The starting design is a 68-residue minibinder that lays a helix and a strand against an Immunity protein 35 domain-containing protein from Actinomycetes. All structures and changes in binding described here are computational predictions, and none has been checked by measurement.

The target, possibly a single domain of the full protein: METESGESYEGISEDLLFELIGELSYPDNSFLTIESQGSGDQWYVVVTLDSDDRLEVEYRNPERREHRVVPGGTASRVASDVTIWVSSVVHR

The starting binder: MSKLERPVARLLELAERMAEESGGDAIVRLSIWEEDGYIYVRLSIKPSPDEPRWLIITMRVRASEASQ

Backbone model:
Amino acid sequence: METESGESYEGISEDLLFELIGELSYPDNSFLTIESQGSGDQWYVVVTLDSDDRLEVEYRNPERREHRVVPGGTASRVASDVTIWVSSVVHR
Amino acid sequence: MSKLERPVARLLELAERMAEESGGDAIVRLSIWEEDGYIYVRLSIKPSPDEPRWLIITMRVRASEASQ
């Protein structure tokens, strides 16, 4: 975690997200979702583990016309990338 | 240890971390239910009562794995 400021950063802890991703297991616990609900953006992220133990990440933010599904790489890279993306959509 | 215990523990740690960052005003909801042979665990959290948006994290575990 690089941020030391006292900003109203509401993102997800990267290290805890890494731990959550580490709990995924195909097929019985193969995905996690992160989303917002309430007024404002209706964005989401889905992290999925497939049968080859490969991670895949779906990002969607209709307000920004963003919808992409990308290979995730390692759990560490996914945790970092998702944390950054969630921070950007939470703070605008 | 059961396949459900670790995801729940990790989500609670996340909730605790976020509550600490918000100065203790966070609202946390944890929902657990069974649907279509899976146990779903959902953490819903906002940093204060004034925040109109919930951050929601959901995981699931096959019910046979959760019953260990």

The binder's third strand pairs with a target strand, its Trp54, Ile56 and Thr58 forming backbone hydrogen bonds with target Gln37, Glu35 and Thr33. The intervening binder side chains, Leu55, Ile57 and Met59, join Leu11 and Leu14 of its first helix in covering a hydrophobic patch that includes target Ile12, Leu16, Leu20, Leu32 and Ile34. Around this patch, binder Arg6, Arg10 and Arg62 form salt bridges with target Glu23, Glu19 and Asp28. Each mutant is made from the running best, initially this design.

The predicted effect of Met59Asp on binding is strongly unfavorable. The methionine reaches from the binder's strand to target Leu20 and Leu32, and with aspartate in its place the binder cannot be docked with confidence. A likely reason is that a short carboxylate gives up hydrophobic contact and finds nothing among the leucines to replace its hydration.

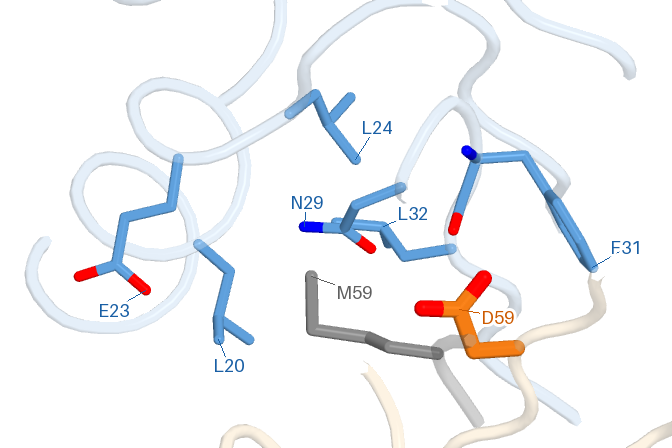
Met59Asp, with the old side chain in gray, the new one in orange, and target residues including Leu20, Leu24 and Leu32 in blue. In every panel, a dashed line is a polar contact in that particular model; the text counts only contacts that most of the models share.

In mutant Glu51Lys/Ile57Trp, computed target binding is greatly diminished. Binder position 51, in a loop, has no persistent contact with either side chain. At strand position 57, isoleucine rests against target Ile34, while tryptophan also reaches target Ile12, Leu17 and Leu20 and hydrogen-bonds to the Gly11 backbone. Other contacts appear, including a salt bridge from binder Arg53 to target Asp41. These gains do not explain the result. The bulky indole may distort the fit, although the loop's charge reversal could also contribute.

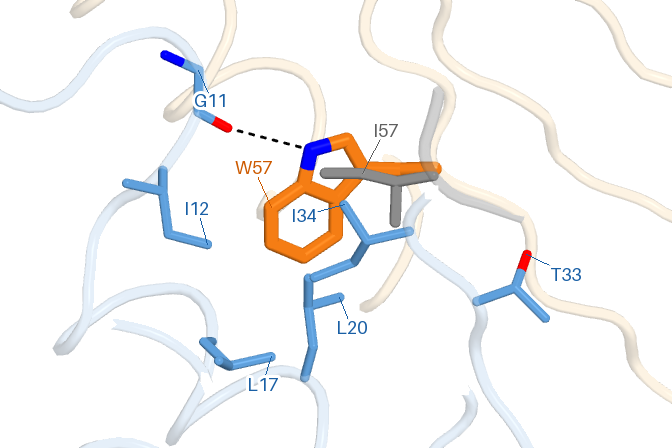
Ile57Trp among target Gly11, Ile12, Leu17, Leu20 and Ile34.

Relative to the running best, Ile56Lys is predicted to make a poorer binder. The lysine keeps the backbone pairing with target Glu35, still lies against Glu35 and Gln37, and adds a hydrogen bond to the latter. Farther along, binder Glu65 loses contact with the like-charged target Asp28. The contacts offer no clear cause, but β-branched isoleucine favors strand geometry and may support the pairing better than flexible lysine.

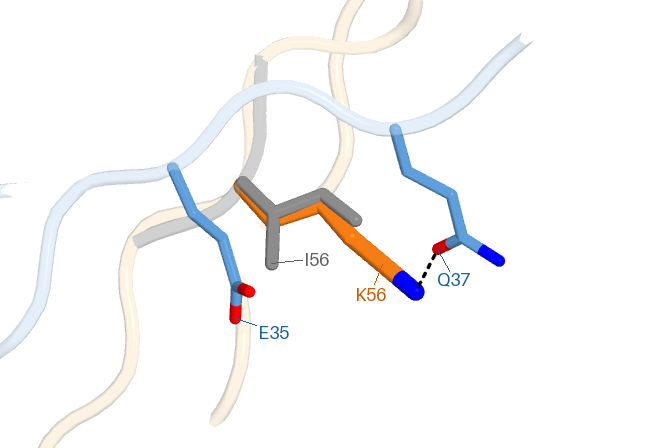
Ile56Lys beside target Glu35 and Gln37.

For Met59Asp/Arg60Phe, the computed effect is strongly unfavorable. In the running best, these neighboring strand residues touch target Leu20 and Leu32 through the methionine and Phe31 through the arginine; the mutant has no reliable bound arrangement. Met59Asp alone behaves the same way, so all that can be said of the phenylalanine is that it fails to compensate.

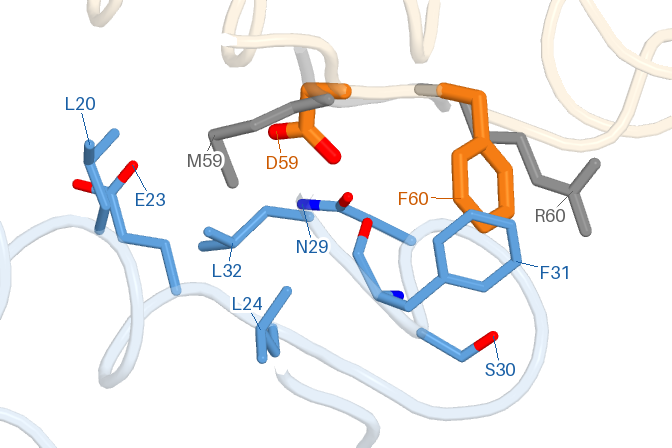
Met59Asp/Arg60Phe with target Leu20, Leu24, Phe31 and Leu32.

Mutant Leu11Val/Ile57Met shows sharply diminished binding in the prediction. Shortening the binder's helix residue to valine leaves it only grazing target Leu20. The methionine on the strand keeps the contact with target Ile34 and extends to Leu20, so that leucine is now approached from a different direction. The original aliphatic pair probably fits the patch better, though the cost cannot be divided between the mutations.

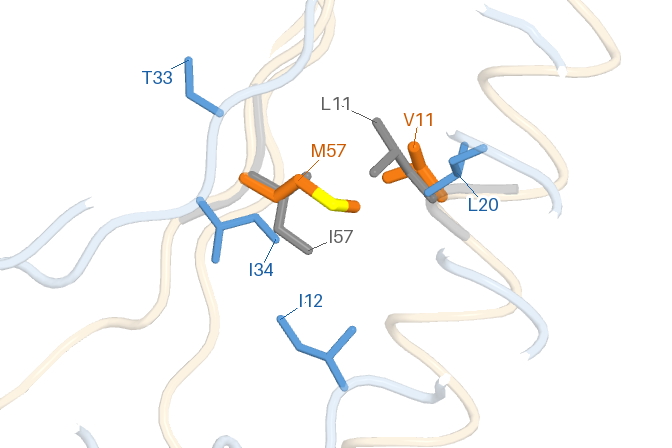
Leu11Val/Ile57Met near target Ile12, Leu20 and Ile34.

Arg6Glu yields a poorer predicted binder than the running best. The arginine on the binder's helix lies against target Glu23 and forms a salt bridge with it. Glutamate removes both interactions and brings a negative charge close to that carboxylate. Exchanging attraction for repulsion plausibly accounts for the loss.

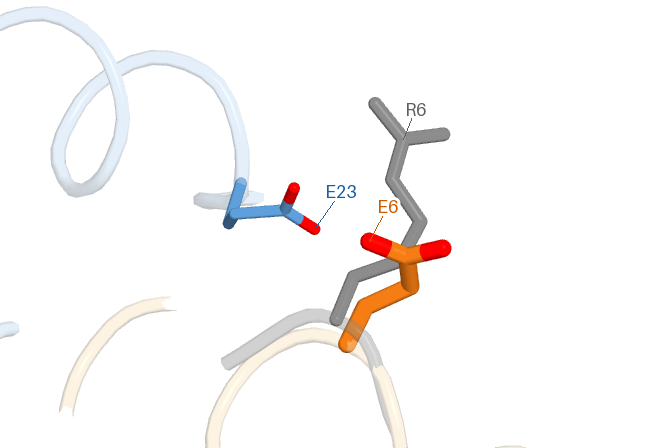
Arg6Glu opposite target Glu23.

The modelled effect of Leu14Val on binding is essentially null. This helix position trades contact with target Ile12 for contact with Leu20 while keeping Leu16. Binder Glu51 and Arg53 come against target Tyr9, and the salt bridge between binder Arg10 and target Glu19 lapses. The smaller hydrophobic residue seems to be accommodated by offsetting adjustments, and the starting design remains the running best.

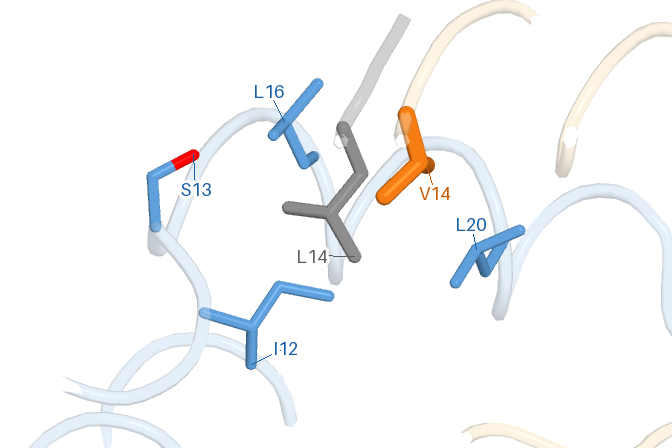
Leu14Val with target Ile12, Leu16 and Leu20.

In mutant Glu13Ala/Val61Tyr, predicted binding is diminished. Alanine gives up the contact that the helix glutamate makes with target Leu16, and binder Arg17 loses its hold on the same leucine. On the strand, tyrosine meets target Asn29 as valine does, with no new partner for its ring. Uncovering Leu16 is a possible cause, but the added bulk at binder position 61 cannot be excluded.

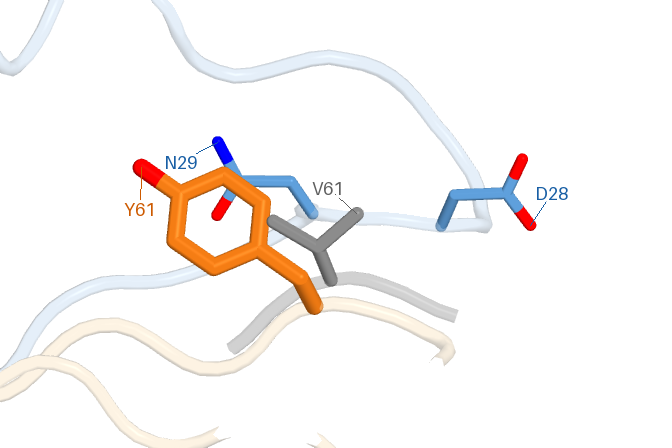
Val61Tyr beside target Asp28 and Asn29.

Relative to the running best, Pro7Ile is predicted to make a far better binder. The proline, in the first helix, only brushes target Leu20, Glu23 and Asn29, whereas isoleucine settles against Glu23. One turn away, binder Lys3 gains hydrogen bonds to the target's Glu23 backbone, Ser25 and Asn29, while binder Glu65 ceases to rest on target Asp28. Proline lacks an amide hydrogen and constrains the backbone, so replacing it may help the start of the helix seat itself as well as improving the packing. The mutation is carried forward in a new running best.

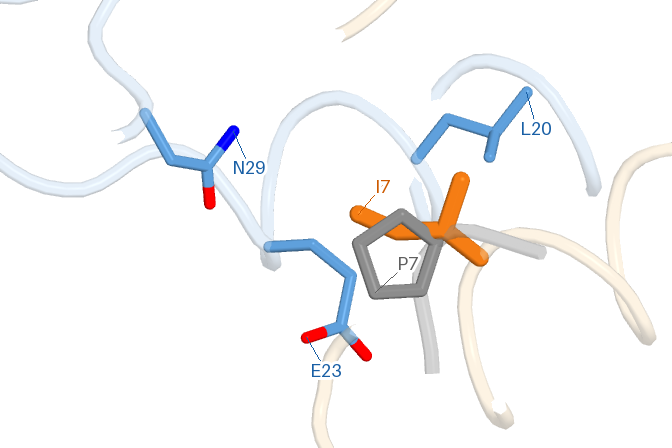
Pro7Ile with target Leu20, Glu23 and Asn29.

Pro47Met has an approximately neutral computed effect on binding. The proline, in a binder loop, makes no lasting contact with the target, and methionine reaches target Tyr9. Sulfur and aromatic rings often associate favorably, but a peripheral contact may barely repay the ordering of a flexible side chain. The mutation is not kept.

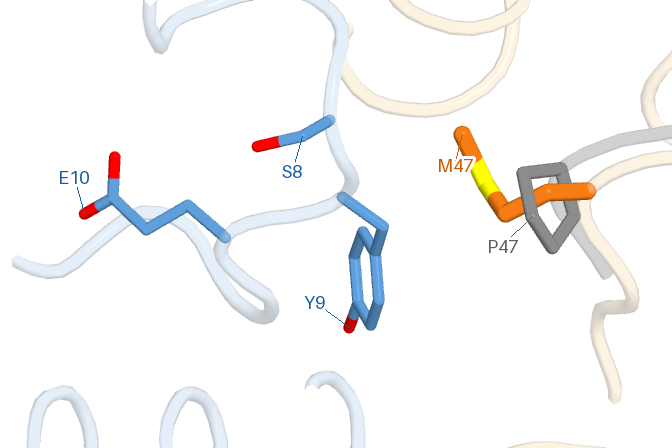
Pro47Met near target Ser8, Tyr9 and Glu10.

With Ile57Arg/Arg60Trp, modelled binding is severely diminished. In the running best, binder Ile57 sits on target Leu32 and Ile34, while binder Arg60 lies against target Phe31 and has a backbone hydrogen bond to Asn29. No trustworthy placement emerges for the mutant. Introducing a charge into the hydrophobic patch is a likely cause, by analogy with Met59Asp, although the tryptophan's share is unknown.

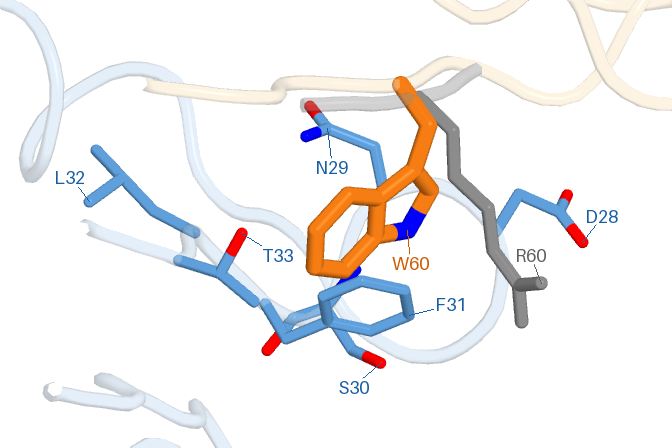
Arg60Trp, overlaid on the pose of the running best, with target Asn29, Phe31 and Leu32.

Arg10Tyr gives a binder predicted to be about equivalent to the running best. The helix arginine covers target Glu19 and Leu20 and forms a salt bridge with the glutamate. Tyrosine covers the same residues, extends to target Glu23 and offers Glu19 a hydrogen bond instead. The new interactions may simply stand in for the old, and the mutation is not adopted.

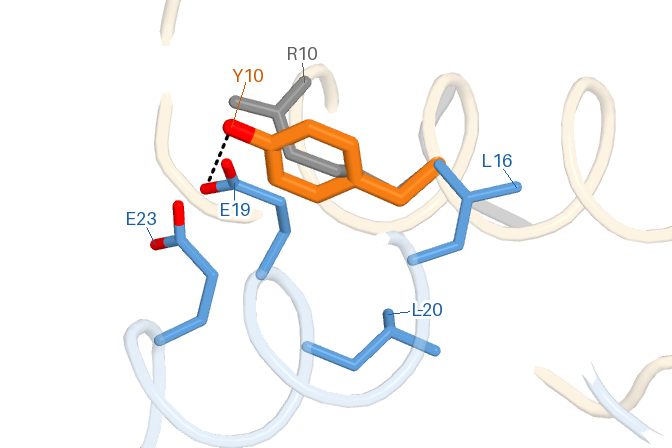
Arg10Tyr with target Glu19, Leu20 and Glu23.

The expected effect of Arg10His on binding is close to null. Histidine retains the packing against target Glu19 and Leu20 without either the salt bridge or the tyrosine's hydrogen bond. Together, the variants suggest that covering this surface matters more at binder position 10 than pairing charges. Arginine stays.

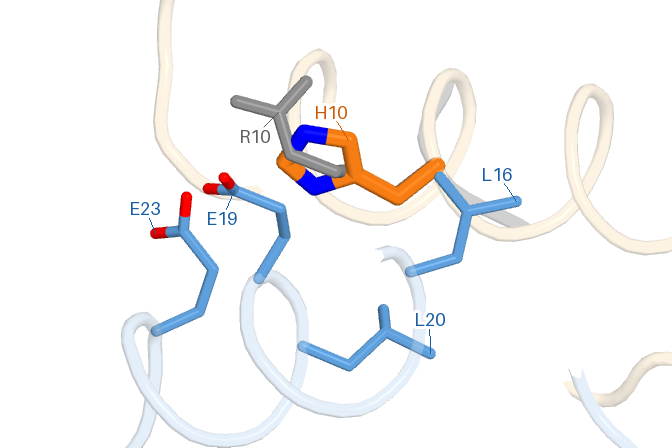
Arg10His with target Leu16, Glu19, Leu20 and Glu23.

In mutant Thr58Asn/Arg62Lys, predicted binding is roughly preserved. Asparagine maintains the strand's backbone pairing with target Thr33 and adds hydrogen bonds to Thr33 and Glu35. Lysine still touches target Asp28 but lacks the arginine's salt bridge, and binder Tyr38 now hydrogen-bonds to that aspartate. Some packing on target Leu24 and Asn29 is lost. Polar gains, made in competition with water, appear only to balance the losses, and neither mutation is retained.

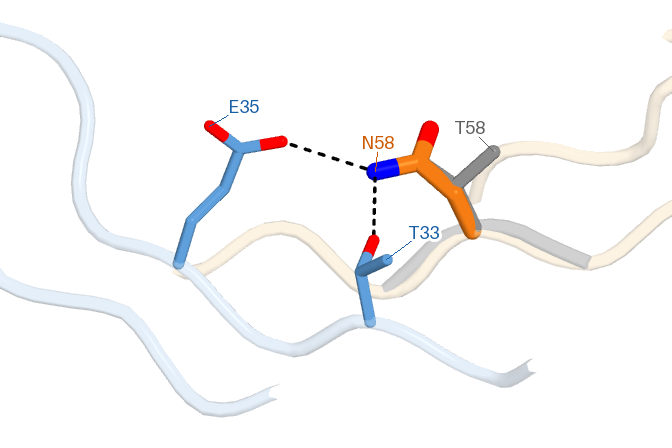
Thr58Asn across from target Thr33 and Glu35.

Compared with the running best, Glu21Gln/Arg53Asn makes a better predicted binder. The helix glutamate only skims target Glu7, Ser8 and Gly11, whereas glutamine rests on target Tyr9 and hydrogen-bonds to the Glu10 backbone. The strand arginine is similarly loose, but asparagine fits against target Gln37, Gly38 and Gly40, with hydrogen bonds to Ser36 and the backbone of Ser39, Gly40 and Asp41. Adjacent binder Pro52 gains a backbone hydrogen bond with target Ser39. Neutral amides both donate and accept hydrogen bonds, which probably suits these stretches of accessible backbone. Neither mutation is examined alone, and both pass into the running best.

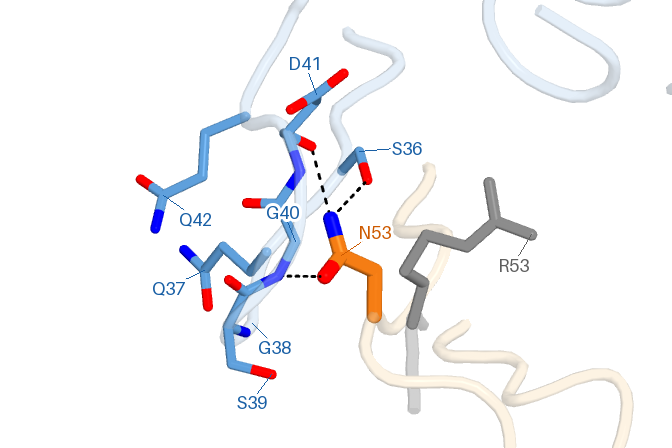
Arg53Asn beside the target segment from Ser36 to Gln42.

The computed effect of Glu13Arg on binding is negligible. Either side chain lies against target Leu16, and in the mutant binder Arg10 gains a salt bridge with target Glu23. Tolerance of a charge reversal suggests that this helix position works mainly through its methylene groups. The mutation is not kept.

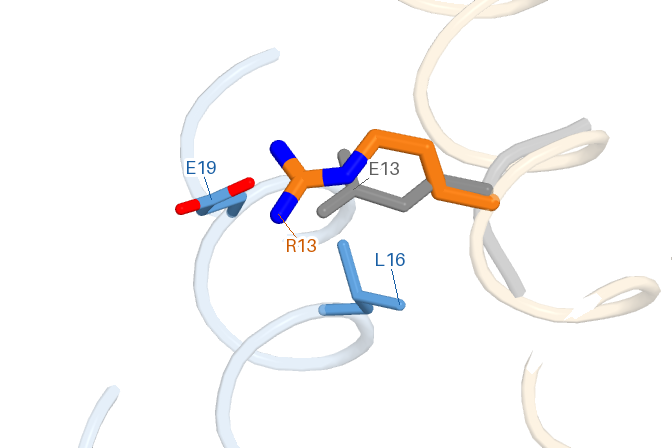
Glu13Arg near target Leu16 and Glu19.

The best design overall is Pro7Ile/Glu21Gln/Arg53Asn, which has a confidently modelled interface and is predicted to bind far better than the starting design.

Its sequence: MSKLERIVARLLELAERMAEQSGGDAIVRLSIWEEDGYIYVRLSIKPSPDEPNWLIITMRVRASEASQ

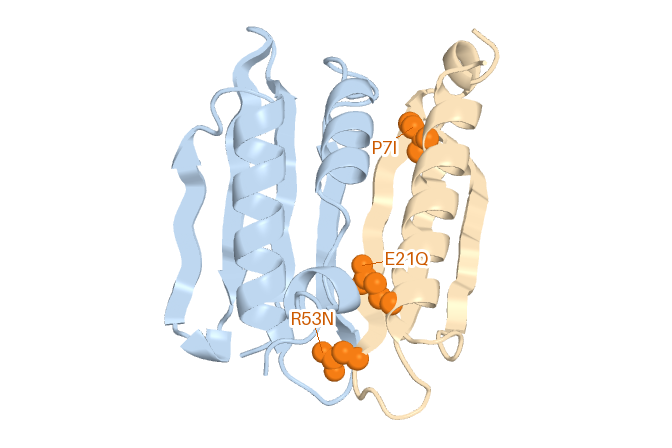
The final complex, with the target in pale blue, the binder in pale orange, and the side chains introduced by Pro7Ile/Glu21Gln/Arg53Asn as orange spheres.

For this target, the predictions favor a binder that pairs a strand with target Thr33 to Gln37 and covers the adjoining hydrophobic patch with nonpolar side chains. Binder Leu11, Leu55, Ile57 and Met59 form that center, with leucine or valine at position 14, and isoleucine is preferred to lysine at position 56. At the edges, the predictions favor binder Arg6 opposite target Glu23, isoleucine over proline at binder position 7, and the binder's amide pair Gln21 and Asn53 within reach of target backbone. Binder positions 10 and 13 tolerate changes of charge in the variants that keep their packing. What the predictions discourage is charge in the hydrophobic center, an acid facing target Glu23 and, on the evidence of double mutants only, replacing binder Ile57 or shortening binder Leu11, even when new contacts appear.